The target is a PIN domain-containing protein from unclassified Massilia, and the binder is a nanobody; both chains are numbered sequentially from their first residue.

Target sequence: MGLILFDTCILIDAGHGLAEALGELAYYPSADWAISSITWIEMIVGAQAGEEEETVRFLQTFQILELDQAIAAEAAAVRRHSVRSTPKIALADAIILATAKVHGLTFITRNTRDFKGKNVRIPYELRPSTTFSAVNIAPPP
Starting binder sequence: EVQLVESGGGLVQTGDSLRLSCAASGSISSKYDNAWFRQAPGKQRELVARVDNDGSTFYADFAKVRFTISRDTAKQTVYLQMSSLRPEDTAVYYCAVLEPFSVYWGQGTQVTVSS

Predicted complex (target, then binder):
């Protein structure tokens, strides 16, 4: 079983129909798709009126990995070690990264600032001037 | 719901050009994007090009000089014009319709480029 943990930004891009995000998801069997419960919260909070049912239906295709004490301990370590970063890693991001670390998962994100490591895959980046202009497309995994 | 049919593939020689077509039928959201992906033997599917709902285009590095994506929204048809083909372009080419949270794939059309 090789669960893949997807960061919130990838799911947001998928919600916009971005080919790079949808293509990244399609590289993996949907049975292997996982998110943190933090990502579930973020997606629901961001859903616009009339989008909530579709968003929930999409999220139900993922295995949701809950915050437990082991993940909380790792998140605290991650956030403490980021003290020299400007800005330091947000608590939500620390929890998501800790979820990947505790479960030993590949973590898919476009956030190059906060997330580094051999188990972090950056499948694409978006140009600052447009949200639909992907750059630095990584080869398929 | 959405059905995609690719056509235009075949066996060609290095340096040749080829135009792929993909016709979509069925109900499509008022906002959708199109893309072409390809999968070479023993490799994973990779993005070739996409055209967004507003007409903006994006190309993978290997494609940006030699390939052109276009679409005719009235016909719900997307095209991939491929020129200066090389053996490494040999792959099954898949078209895609991209909607919020969803991708619909065609069945693929084989392109084989002989040396």
């Amino acid at each position: 079983m090789g669960l893949i943990l997807f960061d919130t930004c990838i799911l947001i891009d998928a919600g916009h129909g971005l080919a790079e995000a949808l293509g990244e998801l399609a590289y993996y069997p949907s049975a292997d798709w996982a998110i943190s419960s933090i990502t579930w919260i973020e997606m629901i909070v961001g859903a616009q009126a009339g989008e909530e049912e579709e968003t929930v239906r999409f999220l139900q295709t993922f295995q949701i990995l809950e915050l437990d004490q082991a993940i909380a301990a790792e998140a605290a370590a991650v956030r403490r070690h980021s003290v020299r970063s400007t800005p330091k890693i947000a608590l939500a991001d620390a929890i998501i990264l800790a979820t990947a670390k505790v479960h030993g998962l590949t973590f898919i994100t476009r956030n190059t600032r906060d997330f580094k490591g051999k188990n972090v895959r950056i499948p694409y980046e978006l140009r600052p001037s447009t949200t639909f202009s992907a750059v630095n497309i990584a080869p398929p995994p | 719901e959405v059905q995609l049919v690719e056509s235009g593939g075949g066996l060609v020689q290095t340096g040749d050009s080829l135009r792929l077509s993909c016709a979509a039928s069925g109900s499509i959201s008022s906002k959708y994007d199109n893309a072409w992906f390809r999968q070479a033997p023993g490799k994973q599917r990779e993005l070739v090009a996409r055209v967004d709902n507003d007409g903006s285009t994006f190309y993978a590095d290997f494609a940006k000089v030699r390939f052109t994506i276009s679409r005719d929204t009235a016909k719900q048809t997307v095209y991939l014009q491929m020129s200066s083909l090389r053996p490494e372009d040999t792959a099954v080419y898949y078209c895609a319709v991209l909607e919020p949270f969803s991708v619909y794939w065609g069945q693929g059309t084989q392109v084989t480029v002989s040396s």

Every structure and every binding outcome below is a prediction, computed from a modelled interface and not measured.

The first variant carried two mutations, serine in place of Arg50 and threonine in place of Phe101. It was predicted to underperform the starting design by a wide margin, so the starting design remained the best design so far. Arg50, in the binder's second loop (CDR2), had packed against target Ala19 and Glu20, formed a salt bridge with Glu20 and hydrogen-bonded to the backbone of Phe132. Phe101, in the third loop (CDR3), had packed among target Ala14, Gly15, Met43, Glu54, Thr55 and Phe58, while its backbone bonded to that of Ala14. No reliable placement emerged for the variant. Serine has no charge to offer Glu20, a likely part of the loss.

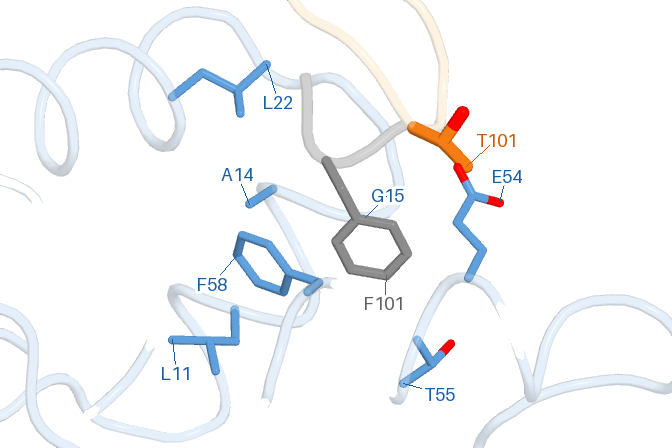
Threonine in place of Phe101, laid onto the earlier design's pose, with the old side chain gray, the new one orange and target residues including Ala14, Gly15, Glu54 and Phe58 blue. These views use one predicted model apiece and draw its polar contacts as dashes; the text follows the consensus of the predictions, so the two can differ.

The next variant combined tyrosine in place of Ala35, isoleucine in place of Arg50 and isoleucine in place of Val103. The predicted verdict was greatly reduced binding, and the best design so far was kept. Ala35, in the first loop (CDR1), had only grazed target Ala19, while Val103, in CDR3, had packed against Leu22. The model could not settle the new side chains. Isoleucine at 50 is uncharged and could not have kept the salt bridge to Glu20, which may have contributed.

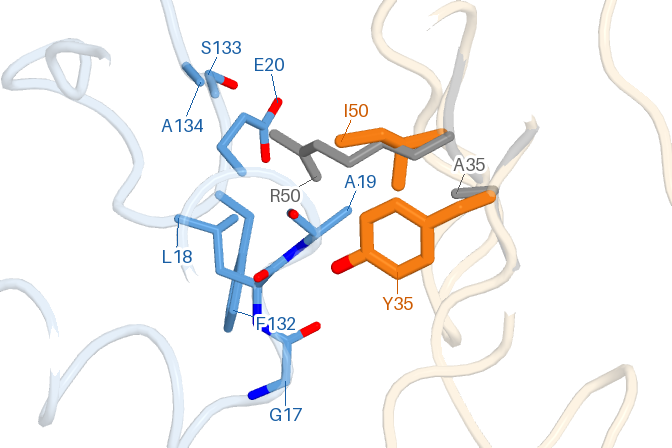
Isoleucine in place of Arg50 and tyrosine in place of Ala35, laid onto the earlier design's pose near target Ala19, Glu20 and Phe132.

Proline in place of Arg50, aspartate in place of Phe58 and leucine in place of Phe101 came together in the following variant. The trio was predicted to be a large loss for binding, and it was set aside. Phe58, in CDR2, had packed against target Ala134 and Ile137; the other two residues had the contacts already described. With no dependable pose, the three effects cannot be separated. Aspartate's charge probably suited those nonpolar neighbours poorly.

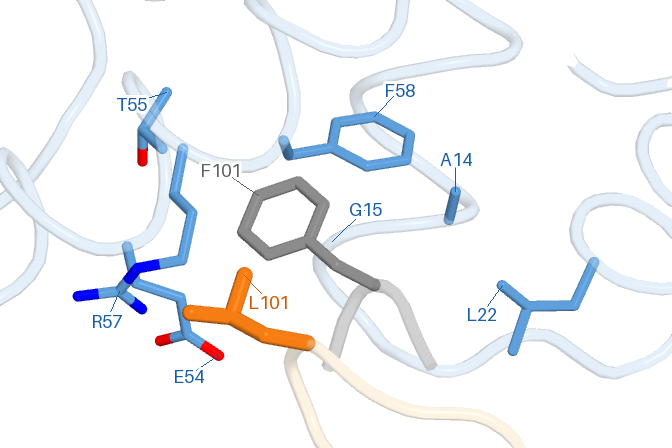
Leucine in place of Phe101, laid onto the earlier design's pose near target Ala14, Gly15, Glu54 and Phe58.

Another variant placed threonine at Ser102 and isoleucine at Val103, both in CDR3. The pair was predicted to stabilize the complex with the target, and this variant became the best design so far. Residue 102 touched target Leu22 lightly before and after, and residue 103 packed against Leu22 in both models. Isoleucine's slightly larger nonpolar side chain may have suited Leu22 better, though the contact list itself did not change and the two mutations were not tested apart.

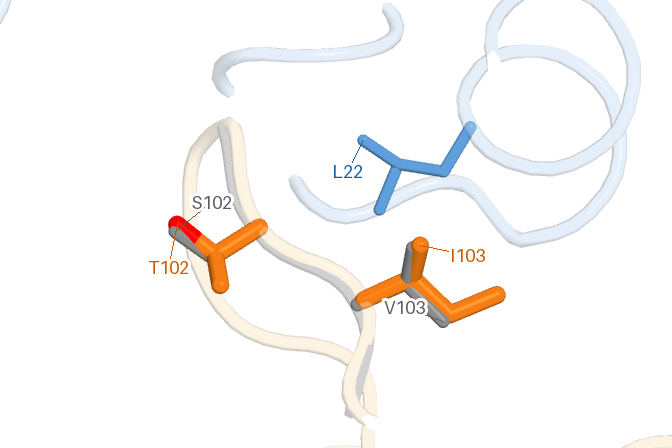
Isoleucine in place of Val103 and threonine in place of Ser102, beside target Leu22.

On that design, a variant brought in arginine in place of Glu99, alanine in place of Pro100 and arginine in place of Ile103. It was predicted to be much less potent at binding the target, and was not carried forward. Glu99 had lightly touched target Ala14, Gly17 and Leu22, and Pro100 had brushed Ala14, Gly15, Gly17 and Glu54. The new arrangement could not be modelled with assurance. A charged arginine at 103 was probably a poor replacement for a nonpolar side chain against Leu22.

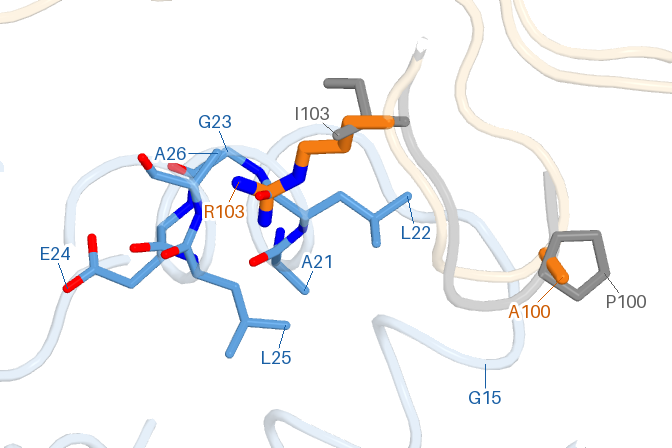
Alanine in place of Pro100 and arginine in place of Ile103, laid onto the earlier design's pose near target Gly15, Leu22 and Gly23.

Next came lysine in place of Arg50, serine in place of Phe58 and phenylalanine in place of Ile103. This variant was predicted to fall far short of the best design so far, which stood. Arg50 still held Glu20 there, but Phe58 had no lasting target contact in that model. The new contacts could not be read reliably. Lysine keeps the positive charge, so charge alone may not be enough at 50, although the companion mutations blur the point.

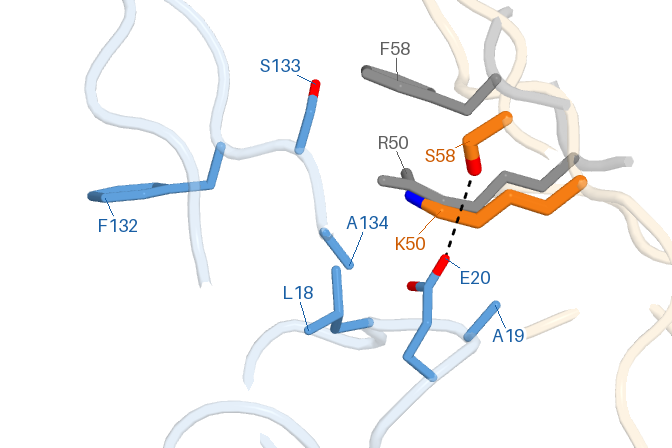
Lysine in place of Arg50 and serine in place of Phe58, near target Ala19, Glu20, Phe132 and Ala134.

A further variant had threonine in place of Arg50, leucine in place of Phe58 and methionine in place of Phe101. The predicted verdict was strongly reduced binding, leaving the best design so far unchanged. The arginine's salt bridge and the phenylalanine's broad packing were both at stake, and neither replacement found a trustworthy position. Methionine is nonpolar but lacks an aromatic ring, which may matter at 101.

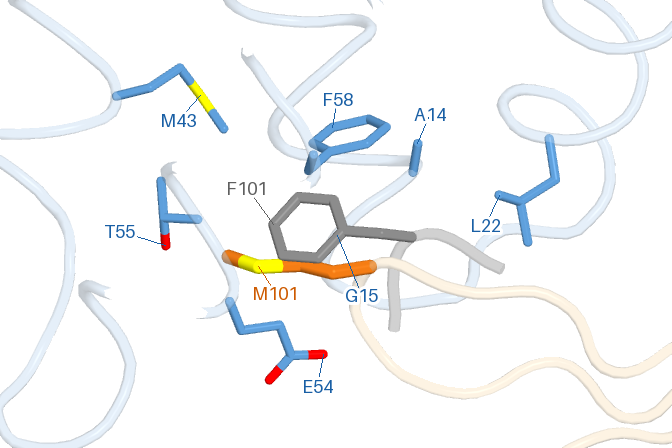
Methionine in place of Phe101, near target Ala14, Gly15, Met43, Glu54 and Phe58.

Asparagine in place of Asp33, in CDR1, was then paired with aspartate in place of Glu99. Together they were predicted to be a gain for binding, and the variant became the best design so far. Asp33 had only skimmed target Gly17, whereas the Asn33 side chain hydrogen-bonded to the backbone of His16 and Gly17. Residue 99 kept its light contacts with Ala14, Gly17 and Leu22. The new hydrogen bonds are a plausible source of the gain, but no variant isolated them.

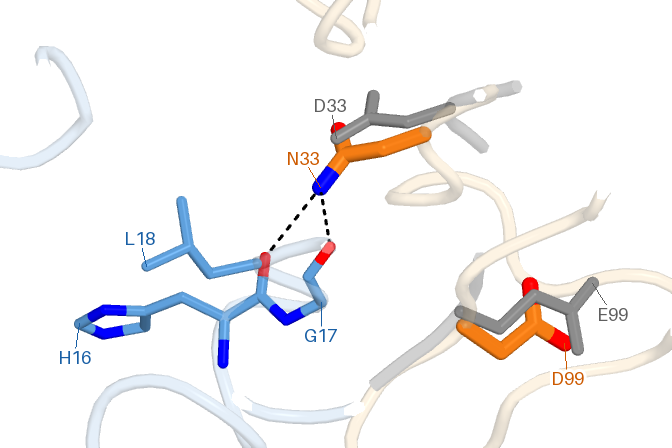
Asparagine in place of Asp33 and aspartate in place of Glu99, near target His16, Gly17 and Leu18.

The following variant joined glutamate in place of Asp52, leucine in place of Phe58 and tyrosine in place of Leu98. It was predicted to destabilize the complex with the target severely, and was dropped. Asp52 had made no lasting contact; Phe58 had again packed against target Ala134 and Ile137, and Leu98, in CDR3, against Gly17, Ala19 and Leu22. No sound pose was obtained. Tyrosine's larger, more polar side chain may have fitted poorly at 98.

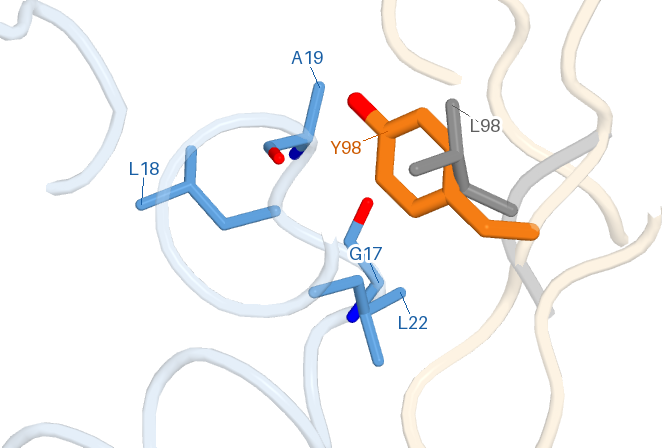
Tyrosine in place of Leu98, laid onto the earlier design's pose near target Gly17, Ala19 and Leu22.

Asparagine in place of Phe58 and glutamine in place of Phe101 formed the next variant. It was predicted to be far less potent at binding the target than the best design so far, which was retained. Both phenylalanines had been packing, residue 101 much more widely than 58, and the model gave no firm position for either substitute. Polar glutamine probably could not replace the aromatic packing at 101.

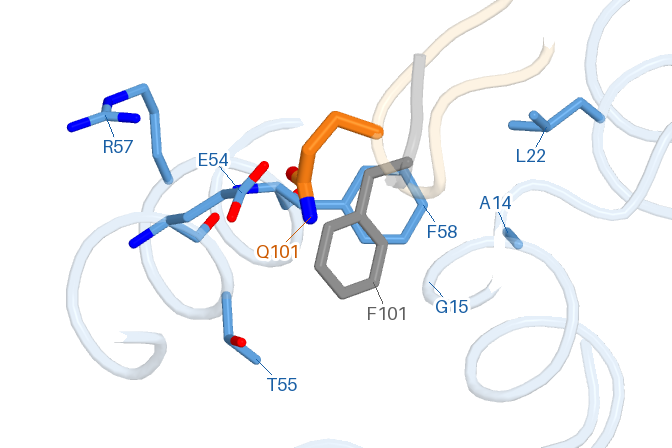
Glutamine in place of Phe101, laid onto the earlier design's pose near target Ala14, Gly15, Glu54 and Phe58.

Another variant kept an aromatic residue at 58, with tryptophan in place of Phe58, and put leucine in place of Phe101. It was predicted to underperform the best design so far heavily, so nothing was carried forward. The previous contacts were those of the last comparison, and the new ones remained unresolved. Leucine is nonpolar but has no ring, which again hints that 101 needs more than a greasy side chain.

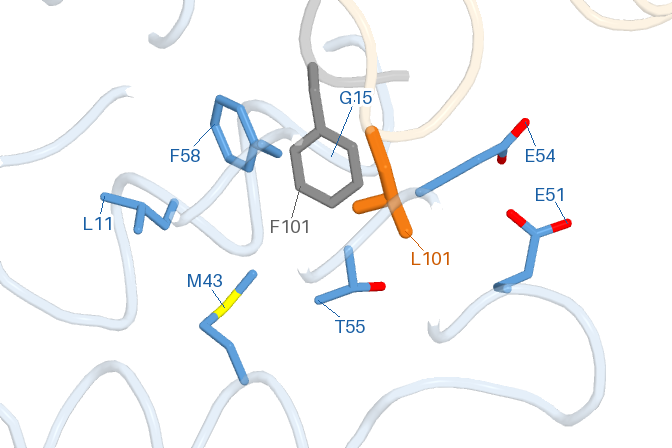
Leucine in place of Phe101, near target Gly15, Met43, Glu54, Thr55 and Phe58.

Tyrosine was then placed at both Arg50 and Asp99. The predicted verdict was much reduced binding, and the best design so far held its place. Arg50 had still made its salt bridge with target Glu20 and its hydrogen bond to the Phe132 backbone, while Asp99 had made only light contacts. The replacements had no credible placement. Tyrosine is large but does not carry arginine's positive charge, a likely handicap opposite Glu20.

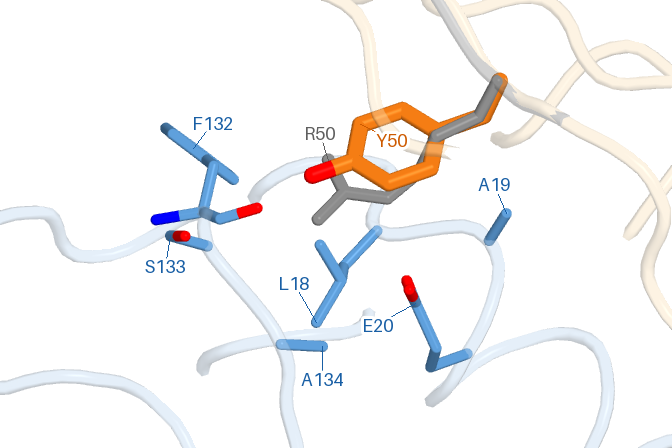
Tyrosine in place of Arg50, laid onto the earlier design's pose near target Ala19, Glu20 and Phe132.

The next variant held methionine in place of Asn34, alanine in place of Phe58 and glutamate in place of Asp99. The set was predicted to be a gain for binding, and this variant became the best design so far. Residue 34, in CDR1, had no lasting target contact before or after. Ala58 kept only light contact with target Glu20 and Ala134, residue 99 touched the same residues as before, and Arg50 lost its hydrogen bond to the Phe132 backbone. These contacts do not explain the improvement.

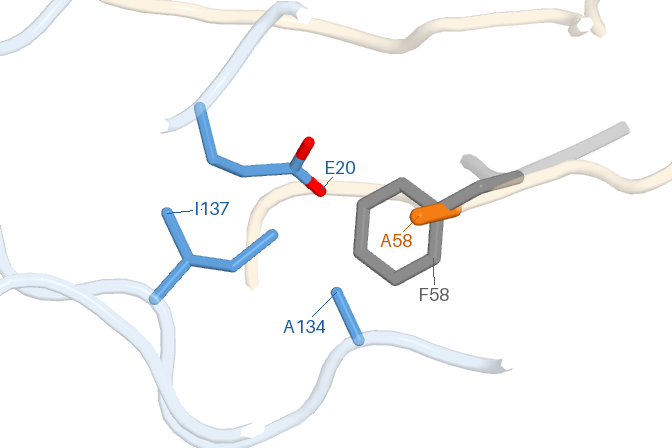
Alanine in place of Phe58, near target Glu20, Ala134 and Ile137.

On this design, lysine in place of Arg50, isoleucine in place of Leu98 and leucine in place of Phe101 were combined. They were predicted to destabilize the complex with the target strongly, and were rejected. Arg50 had been packing against Leu18, Ala19 and Glu20 with its salt bridge intact, and Leu98 and Phe101 had kept their earlier contacts. The resulting pose was too uncertain to interpret. All three replacements are fairly conservative, so the fit here may be exacting.

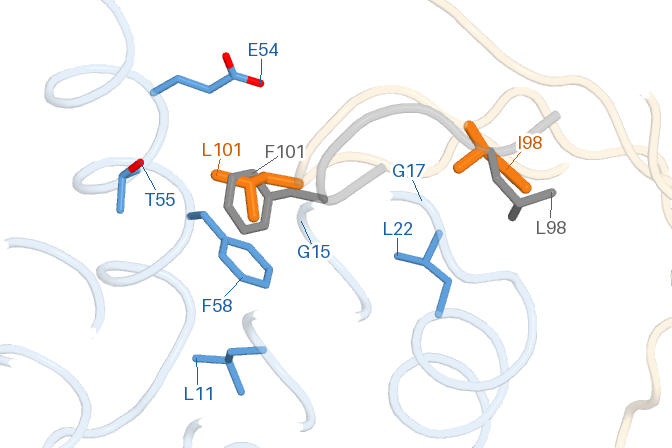
Leucine in place of Phe101 and isoleucine in place of Leu98, near target Gly15, Gly17, Leu22, Glu54 and Phe58.

Histidine in place of Asp54, in CDR2, was tried with alanine in place of Phe101. This variant was predicted to be much less potent at binding the target, and the best design so far was kept. Asp54 had only lightly touched target Thr131, whereas Phe101 had retained its wide packing. No usable pose followed. Alanine is too small to replace that packing, a probable reason for the loss.

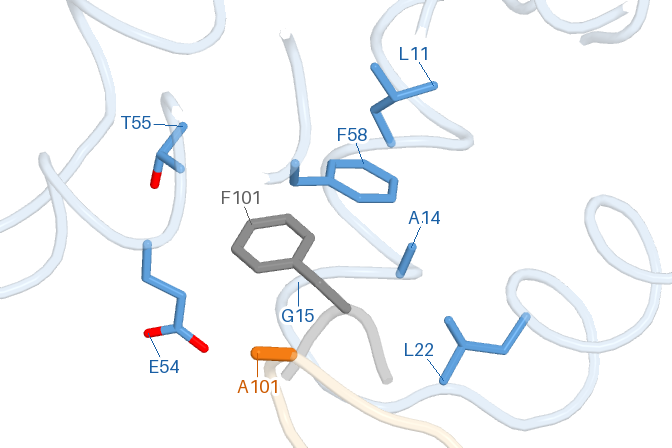
Alanine in place of Phe101, laid onto the earlier design's pose near target Ala14, Gly15, Glu54 and Phe58.

The best design overall was therefore the variant with Met34, Ala58 and Glu99, built on the earlier gains at 33, 102 and 103. It was predicted to bind far better than the starting design.

Final binder sequence: EVQLVESGGGLVQTGDSLRLSCAASGSISSKYNMAWFRQAPGKQRELVARVDNDGSTAYADFAKVRFTISRDTAKQTVYLQMSSLRPEDTAVYYCAVLEPFTIYWGQGTQVTVSS

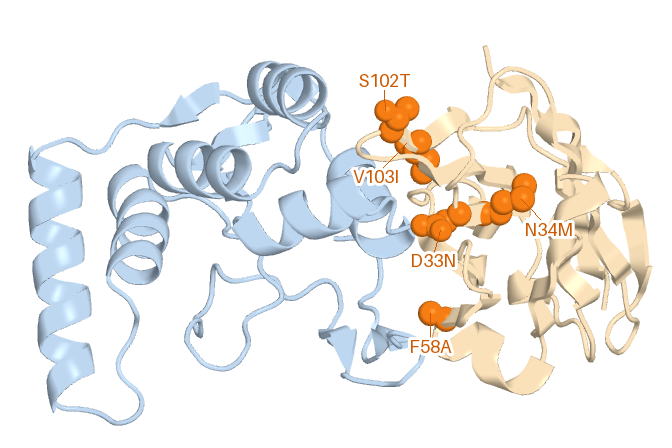
The whole final complex, with the target pale blue, the binder pale orange and the side chains that differ from the start shown as orange spheres.

For this target, the predictions favor keeping Phe101 as a broad aromatic contact around Ala14, Gly15, Met43, Glu54, Thr55 and Phe58. They also favor arginine at 50, facing Glu20. Every variant that altered either residue lost heavily, lysine at 50 included, but always alongside other mutations. Leu98 is best left alone on similar, thinner evidence. At 103, a medium-sized nonpolar side chain against Leu22 looks suitable; arginine and phenylalanine appeared only in losing combinations. Asparagine at 33 is favored for its hydrogen bonds to the His16 and Gly17 backbone. A small acidic residue at 99 is compatible with gains, while arginine and tyrosine there came only with losses. Position 58 does not seem to need its phenylalanine, since alanine was part of a gain. The things to avoid are trading away the charge at 50 or the aromatic ring at 101, and placing a charge against Leu22.